The target was a HIRAN domain-containing protein from Sphingomonas.

Target sequence: MGCNDFSLPAVGEVYDNEDGTSRQDELRLLVPGDVLALVREPDNPHDRMAVAIFTARGVRVGYLRRDRAVWVGSKIDRGYPINVIVERVKGAHLQGAKLGLVMRVNMDGEEPELDEQPVRRAAA

Starting nanobody: QVQLVESGGGLVQPGRSLRLSCAASGYISRRAIRAWYRQAPGKQRELVASIVYNGRAYYADSVKGRFTISRDNGKNTVYLQMNSLKPEDTAVYYCNVITGPYWGQGTQVTVSS

The two are predicted to dock like this:
Amino acid sequence: MGCNDFSLPAVGEVYDNEDGTSRQDELRLLVPGDVLALVREPDNPHDRMAVAIFTARGVRVGYLRRDRAVWVGSKIDRGYPINVIVERVKGAHLQGAKLGLVMRVNMDGEEPELDEQPVRRAAA
Amino acid sequence: QVQLVESGGGLVQPGRSLRLSCAASGYISRRAIRAWYRQAPGKQRELVASIVYNGRAYYADSVKGRFTISRDNGKNTVYLQMNSLKPEDTAVYYCNVITGPYWGQGTQVTVSS
């Protein structure tokens, strides 16, 4: 069972968190390769299958789409070694654009790899 | 299966320093976001600092510039250097991972004249 990295977009990035923190402001701080955490929210009143996305600052920046949340949430519950990094922040170079998050995910305990792209302006 | 054990707390005067350590047994992904939390009596547990595998660190506003989180990749150990301690820093300190349920007993830090 080799490395199976895949890309996964977030949803809900445009809404603020209940504690008043801004998901959009946090997304502006992210760069490709930044580590993210997936957290089950079984007490979420809108969706008991919700899987939230947290940054290293402990800020929620969005959720997995429902169909992915069911599958990924099962893996979380079963203790899979899931590693997630930022693949890209959509809209980051456009003034005034709503930002979107795309993640790169590995569920086998391996480091997710960004594709044959250079690490932003880094030597190959 | 993972156990995290905090150490290094104590009673100190304001303005002094302490260094906390977090020893881990069992498997923790090297990609896990390692974190320190604290809980003062009657208050909710709060995130104090976190660090990712490449050494980038993040801090709560109340501790920025005074606290430094670090990790020793070879020993899977995480540290919290706490400088310029204030009475408001008095709490039980816990380490964990952002997604982890691995709460230990914590280590008490008391900052008092």

All structures and binding outcomes here were predicted by computation, not measured.

The first design put asparagine in place of Ser29 in CDR1 and threonine in place of Gly100 in CDR3 (numbering each chain sequentially). Ser29 had grazed the target's Asn83, while Gly100 had no lasting contact. With these changes, predicted binding went up sharply, and this became the template for further changes. Asn29 hydrogen-bonded to Asn83 and rested against target Pro81, and the binder's Ile98 gained contact with target Phe54. Thr100 found no partner, so the longer amide at 29 was the likelier contributor, though neither was tested alone.

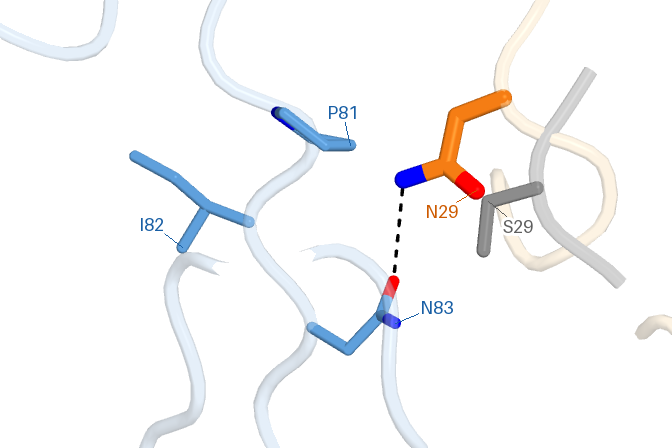
Asparagine (orange) in place of Ser29 (gray), beside target Pro81, Ile82 and Asn83 (blue). Throughout, dashed lines are the polar contacts of just the one model drawn; the text goes by what most predictions agree on, which may be fewer bonds.

Next came histidine in place of Arg31 and leucine in place of Ile33, both in CDR1. Arg31 had touched the target's Asn83 and formed a salt bridge with its Glu111, while Ile33 lay against its Val35, Leu36 and Ala56. Per the model, the pair probably impaired recognition severely. No reliable binding pose emerged. Histidine, shorter and mostly neutral, may have lacked arginine's reach.

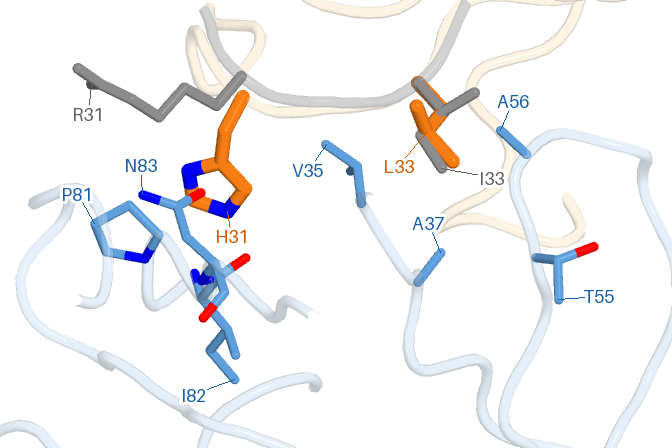
Histidine and leucine in place of Arg31 and Ile33, overlaid on the template's pose near target Val35, Ala56 and Asn83.

In CDR2, asparagine went in place of Ser50 and phenylalanine in place of Tyr53. Their hydroxyls had hydrogen-bonded to the target's Ala56 backbone and Glu111, respectively. The changes seemed to diminish predicted affinity greatly. The binder could not be placed with confidence, perhaps because both hydroxyls were gone.

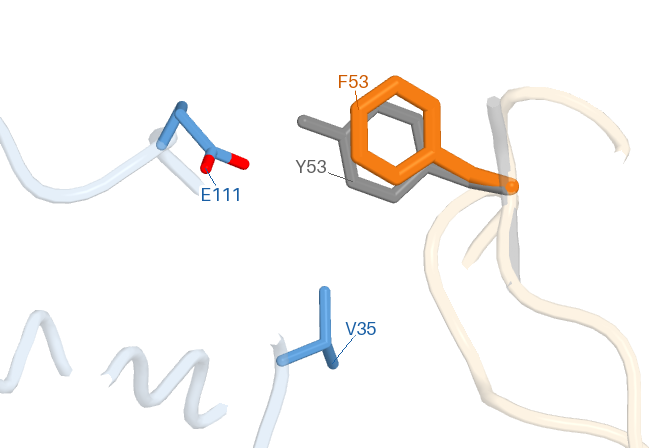
Phenylalanine in place of Tyr53, overlaid on the template's pose near target Val35 and Glu111.

Methionine in place of Val52 and leucine in place of Thr99 altered residues that sat against the target's Val35 and Ala37, respectively. Computed affinity worsened greatly. No dependable structure was available to explain why, though larger side chains might have crowded these contacts.

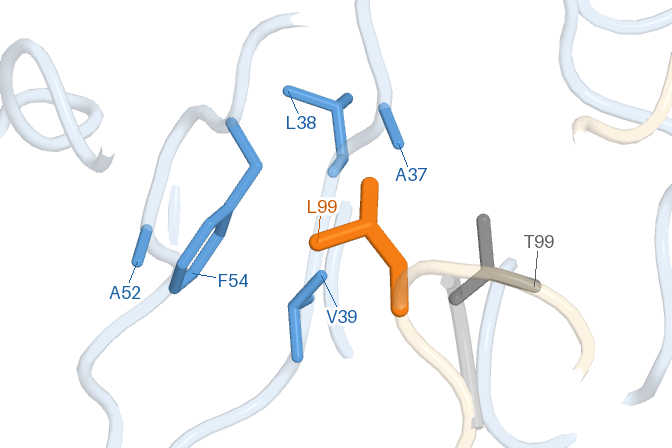
Leucine in place of Thr99, overlaid on the template's pose near target Ala37, Val39 and Phe54.

Another design had valine in place of Tyr53, the partner of target Glu111, and asparagine in place of Tyr58, which lay against target Ala56 and Arg57. It was predicted to be a poorer binder than the template. Asn58 kept both neighbors, but Val53 made no stable contact, suggesting it was too short and nonpolar to engage the glutamate.

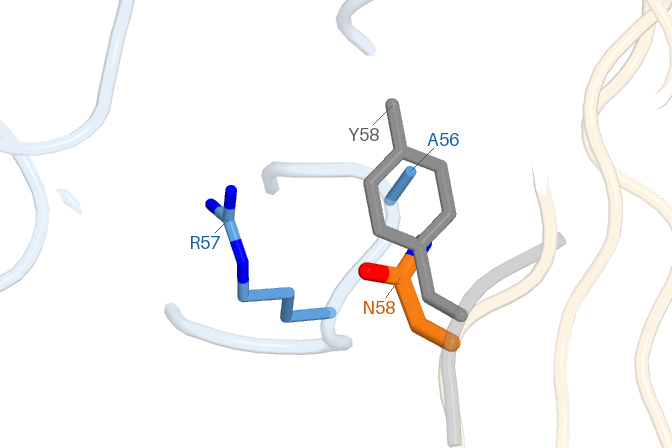
Asparagine in place of Tyr58, beside target Ala56 and Arg57.

Serine then returned in place of Asn29, with proline in place of Ile98. Asn29 had engaged the target's Pro81 and Asn83, and Ile98 its Ala37 and Phe54. With this pair, predicted binding fell steeply. Ser29 kept the hydrogen bond but not the Pro81 contact, and Pro98 only brushed target Val39. Lost nonpolar packing was a plausible cause.

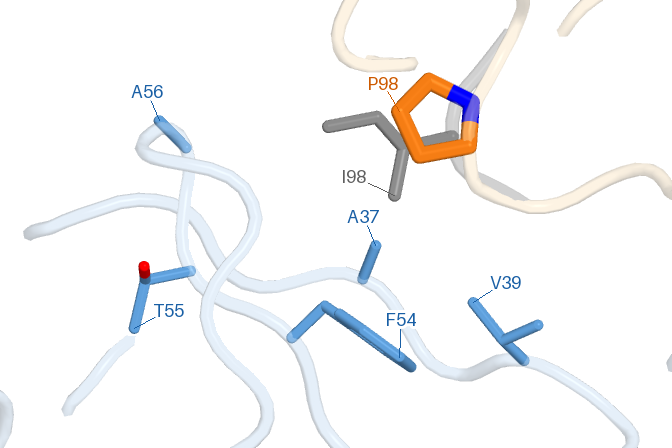
Proline in place of Ile98, near target Ala37, Val39 and Phe54.

Valine in place of Tyr27 accompanied alanine in place of Tyr53. Tyr27, in CDR1, had skimmed the target's Pro81, while Tyr53 bonded to its Glu111. According to the model, recognition probably suffered. Neither replacement held a contact, and the binder's Ile33 lost target Leu36. Tyr53, with more to lose, probably mattered more.

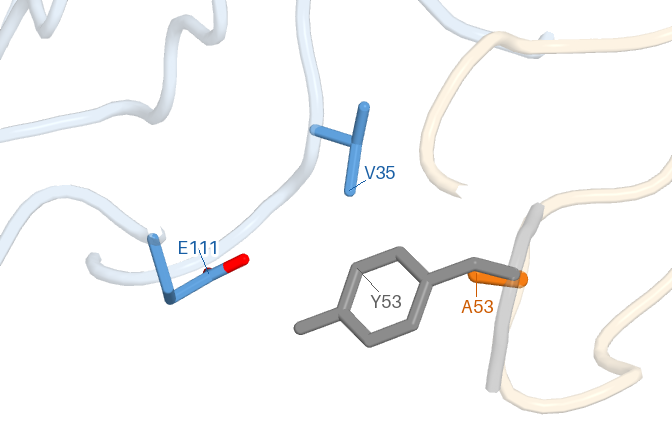
Alanine in place of Tyr53, near target Val35 and Glu111.

The next design put leucine in place of Ser50, which bonded to the target's Ala56 backbone, and methionine in place of Ile98, which touched its Ala37 and Phe54. This appeared to cut modelled affinity drastically. The pose was uncertain, but leucine's side chain could not have supplied serine's hydrogen bond and may have been too bulky.

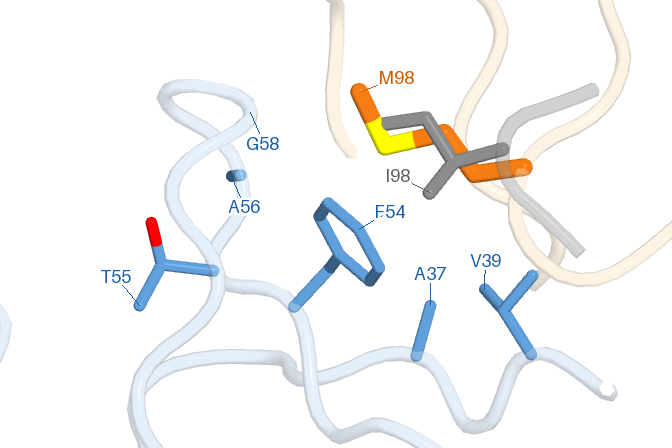
Methionine in place of Ile98, overlaid on the template's pose near target Ala37 and Phe54.

Proline in place of Arg31 and glycine in place of Ser50 changed the partners of the target's Glu111 and Ala56 backbone, respectively. Predicted affinity worsened greatly. No convincing complex formed in the model, possibly because neither replacement offered a polar side chain, or because both altered loop flexibility.

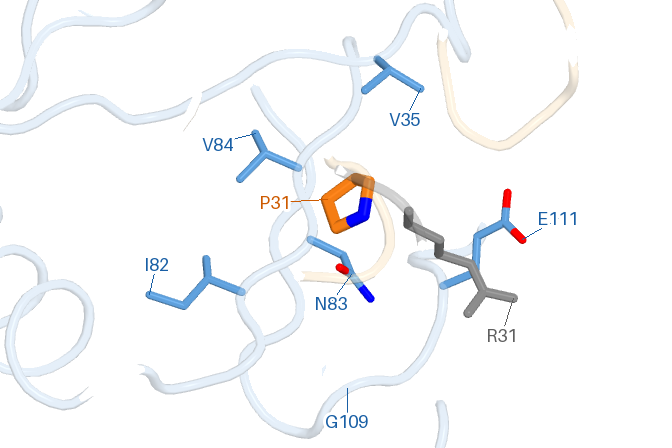
Proline in place of Arg31, near target Asn83 and Glu111.

Glutamine went in place of Arg31, beside the target's Asn83 and Glu111, and tyrosine in place of Thr99, beside its Ala37. The prediction was a much poorer binder than the template. Gln31 kept only Asn83. Tyr99 touched target Ala37, Val39 and Phe54, but the pose shifted, and the binder's Ile33 and Ile98 each lost a contact. The ring's extra packing apparently could not offset those losses.

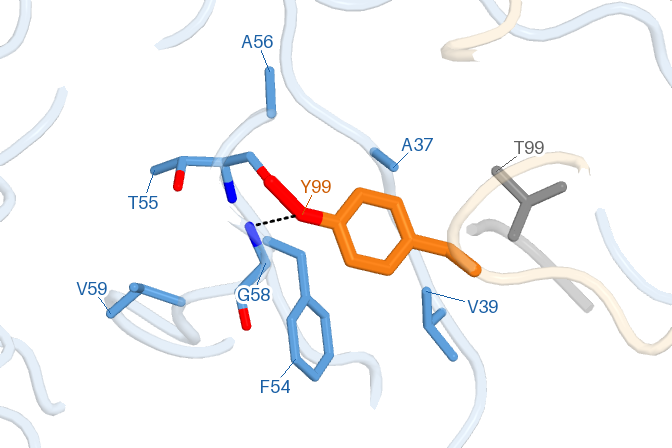
Tyrosine in place of Thr99, near target Ala37, Val39 and Phe54.

Lysine in place of Arg31 came with phenylalanine in place of Tyr58. The arginine had met the target's Asn83 and Glu111, and the tyrosine its Ala56 and Arg57. With both changes, predicted binding went down. Phe58 kept its neighbors, and Lys31 kept the salt bridge but lost Asn83. Charge alone may not have replaced arginine, although Tyr58's missing hydroxyl could also have counted.

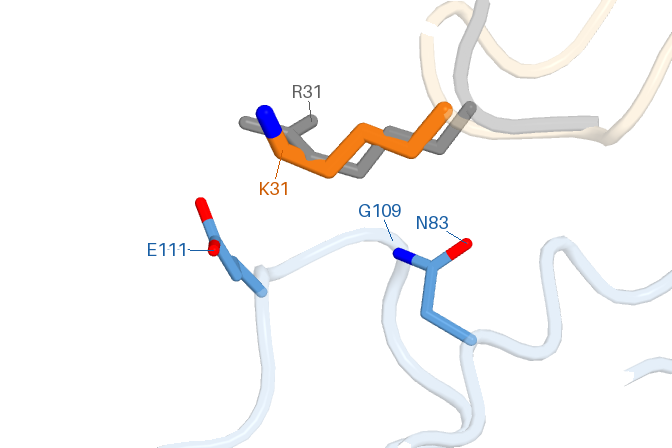
Lysine in place of Arg31, near target Asn83, Gly109 and Glu111.

Then came phenylalanine in place of Asn29, which engaged target Pro81 and Asn83, and threonine in place of Val52, which touched target Val35. Per the model, this probably impaired recognition. Thr52 still met Val35, but Phe29 had no steady partner, and the binder's Ile98 lost target Ala37. The ring seemed ill-suited to the amide's job.

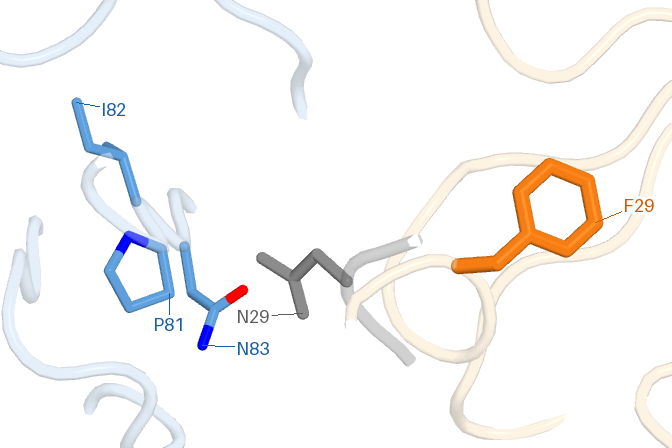
Phenylalanine in place of Asn29, near target Pro81, Ile82 and Asn83.

Serine was tried in place of both Asn29 and Thr99, the former beside the target's Pro81 and Asn83, the latter against its Ala37. This seemed to diminish computed affinity greatly. The binder shifted, Ser29 disengaged, and Ser99 just grazed target Val39. The binder's Arg31 also lost its salt bridge, and Ile33 and Ile98 some packing, so the cost was probably spread across the interface.

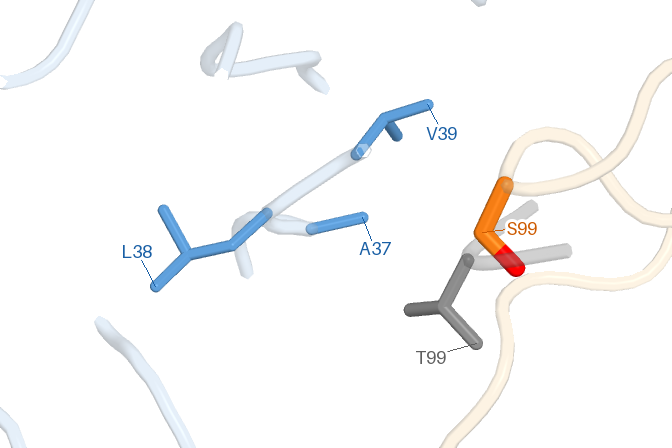
Serine in place of Thr99, near target Ala37, Leu38 and Val39.

Alanine went in place of Arg31, which had reached target Asn83 and Glu111, and glutamine in place of Tyr58, which had covered target Ala56 and Arg57. Expected affinity worsened sharply. The model found no trustworthy pose, perhaps because two separate patches had lost their large side chains together.

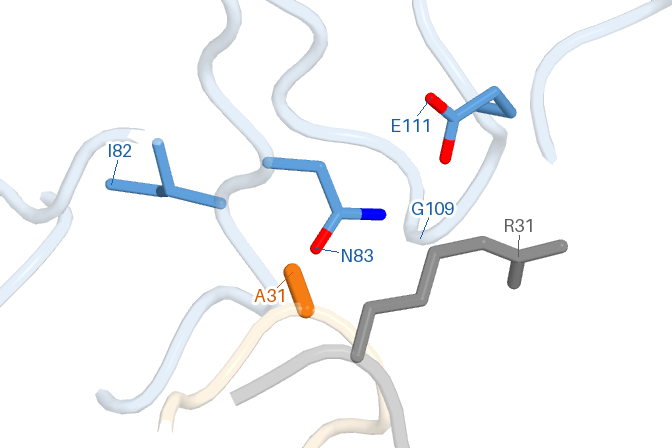
Alanine in place of Arg31, overlaid on the template's pose near target Asn83 and Glu111.

Another CDR2 design used phenylalanine in place of Tyr53 and threonine in place of Tyr58. The first tyrosine had bonded to target Glu111, and the second leaned on target Ala56 and Arg57. This was likely a far poorer binder than the template, by the model's estimate. Its placement was unresolved, as with the earlier Phe53 design, hinting that Tyr53's hydroxyl mattered.

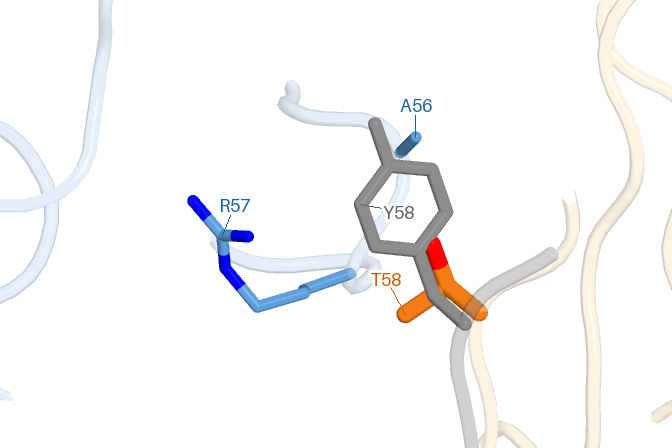
Threonine in place of Tyr58, near target Ala56 and Arg57.

Tryptophan in place of Tyr27, which skimmed target Pro81, was paired with threonine in place of Tyr53, which bonded to target Glu111. With these in the binder, predicted binding dropped substantially. Trp27 only brushed target Gly79, and Thr53 held no contact. A hydroxyl on so short a side chain apparently could not reach the glutamate.

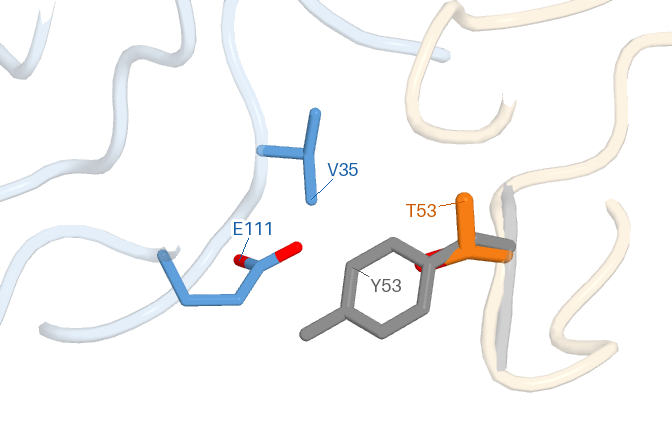
Threonine in place of Tyr53, near target Val35 and Glu111.

Next were lysine in place of Arg56 and glycine in place of Thr99. Arg56, in CDR2, had sat near the target's similarly charged Arg57, and Thr99 against its Ala37. Per the model, the pair probably enhanced recognition greatly, and this became the template. The pose shifted, leaving Lys56 lightly touching target Asp34, and Gly99 grazing target Val39 and Phe54.

Elsewhere in the binder, Arg31 traded its salt bridge for a hydrogen bond to target Asn83, Asn29 lost its bond to that residue, and Tyr53 gained packing against it. Binder Ile33 moved from target Val35 to Ala37. Glycine may have let the binder reseat itself. Reduced repulsion may have helped too, though two poorer designs had also separated the arginines, and neither change was isolated.

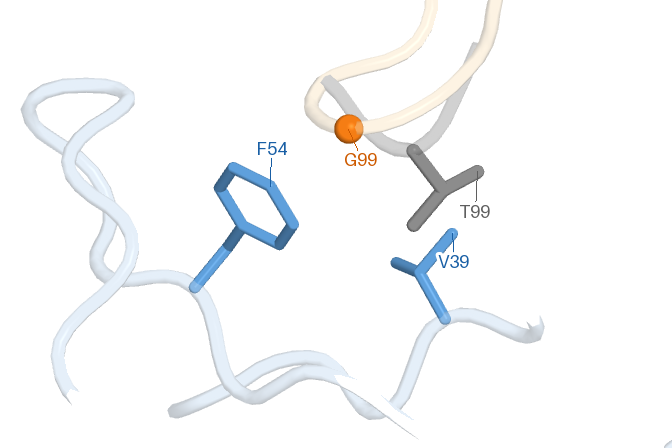
Glycine in place of Thr99, with the previous binder overlaid on the new pose near target Val39 and Phe54.

On this template, aspartate went in place of Tyr53 and isoleucine in place of Gly99. Tyr53 had touched the target's Val35, Asn83 and Glu111, and Gly99 had grazed its Val39 and Phe54. The changes seemed to diminish predicted affinity severely. Asp53 had no stable contact, Ile99 pressed against Val39, and the pose shifted, returning the binder's Arg31 to Glu111 and Ile33 to Val35. Aspartate was plausibly repelled by the glutamate, while bulk at 99 may have undone the new seating.

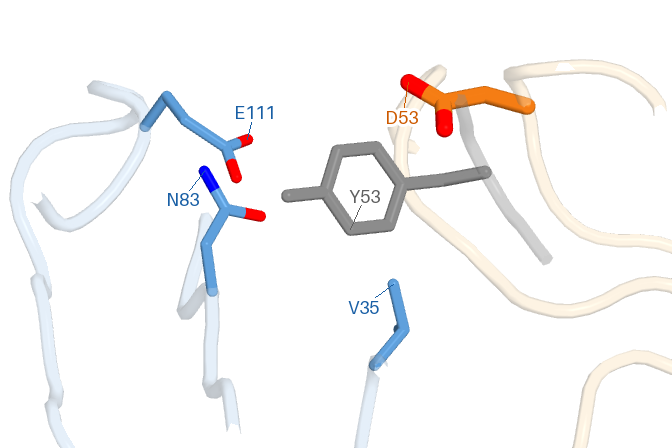
Aspartate in place of Tyr53, near target Val35, Asn83 and Glu111.

The best design overall carried Asn29, Lys56, Gly99 and Thr100. It had a confidently modelled interface and was predicted to bind far better than the starting nanobody.

Its sequence: QVQLVESGGGLVQPGRSLRLSCAASGYINRRAIRAWYRQAPGKQRELVASIVYNGKAYYADSVKGRFTISRDNGKNTVYLQMNSLKPEDTAVYYCNVIGTPYWGQGTQVTVSS

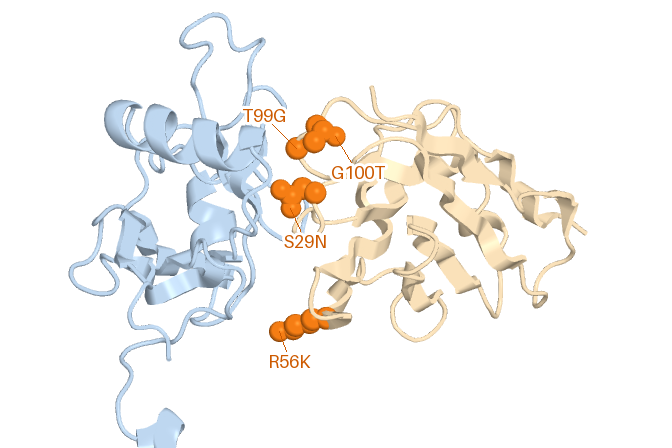
The final complex, with the target pale blue, the binder pale orange and side chains differing from the start as orange spheres.

For this target, the predictions favored nonpolar packing supported by well-placed hydrogen bonds. The binder's Ile33, Val52 and Ile98 covered the target's Val35, Ala37, Phe54, Ala56 and Gly58, while Tyr58 met target Ala56 and framework Leu47 met target Arg57. The polar positions seemed to need a small hydroxyl at 50 for the target's Ala56 backbone, arginine's reach at 31 for its Asn83, and both ring and hydroxyl at 53 for its Glu111. Asparagine at 29 with threonine at 100 was favored, as was lysine at 56 with glycine at 99.

The predictions argued against replacing the binder's Arg31, Ser50, Tyr53, Tyr58 or Ile98, and against bulk at 99, even when it added contacts. Because every design changed two residues, each single-position preference remained an inference.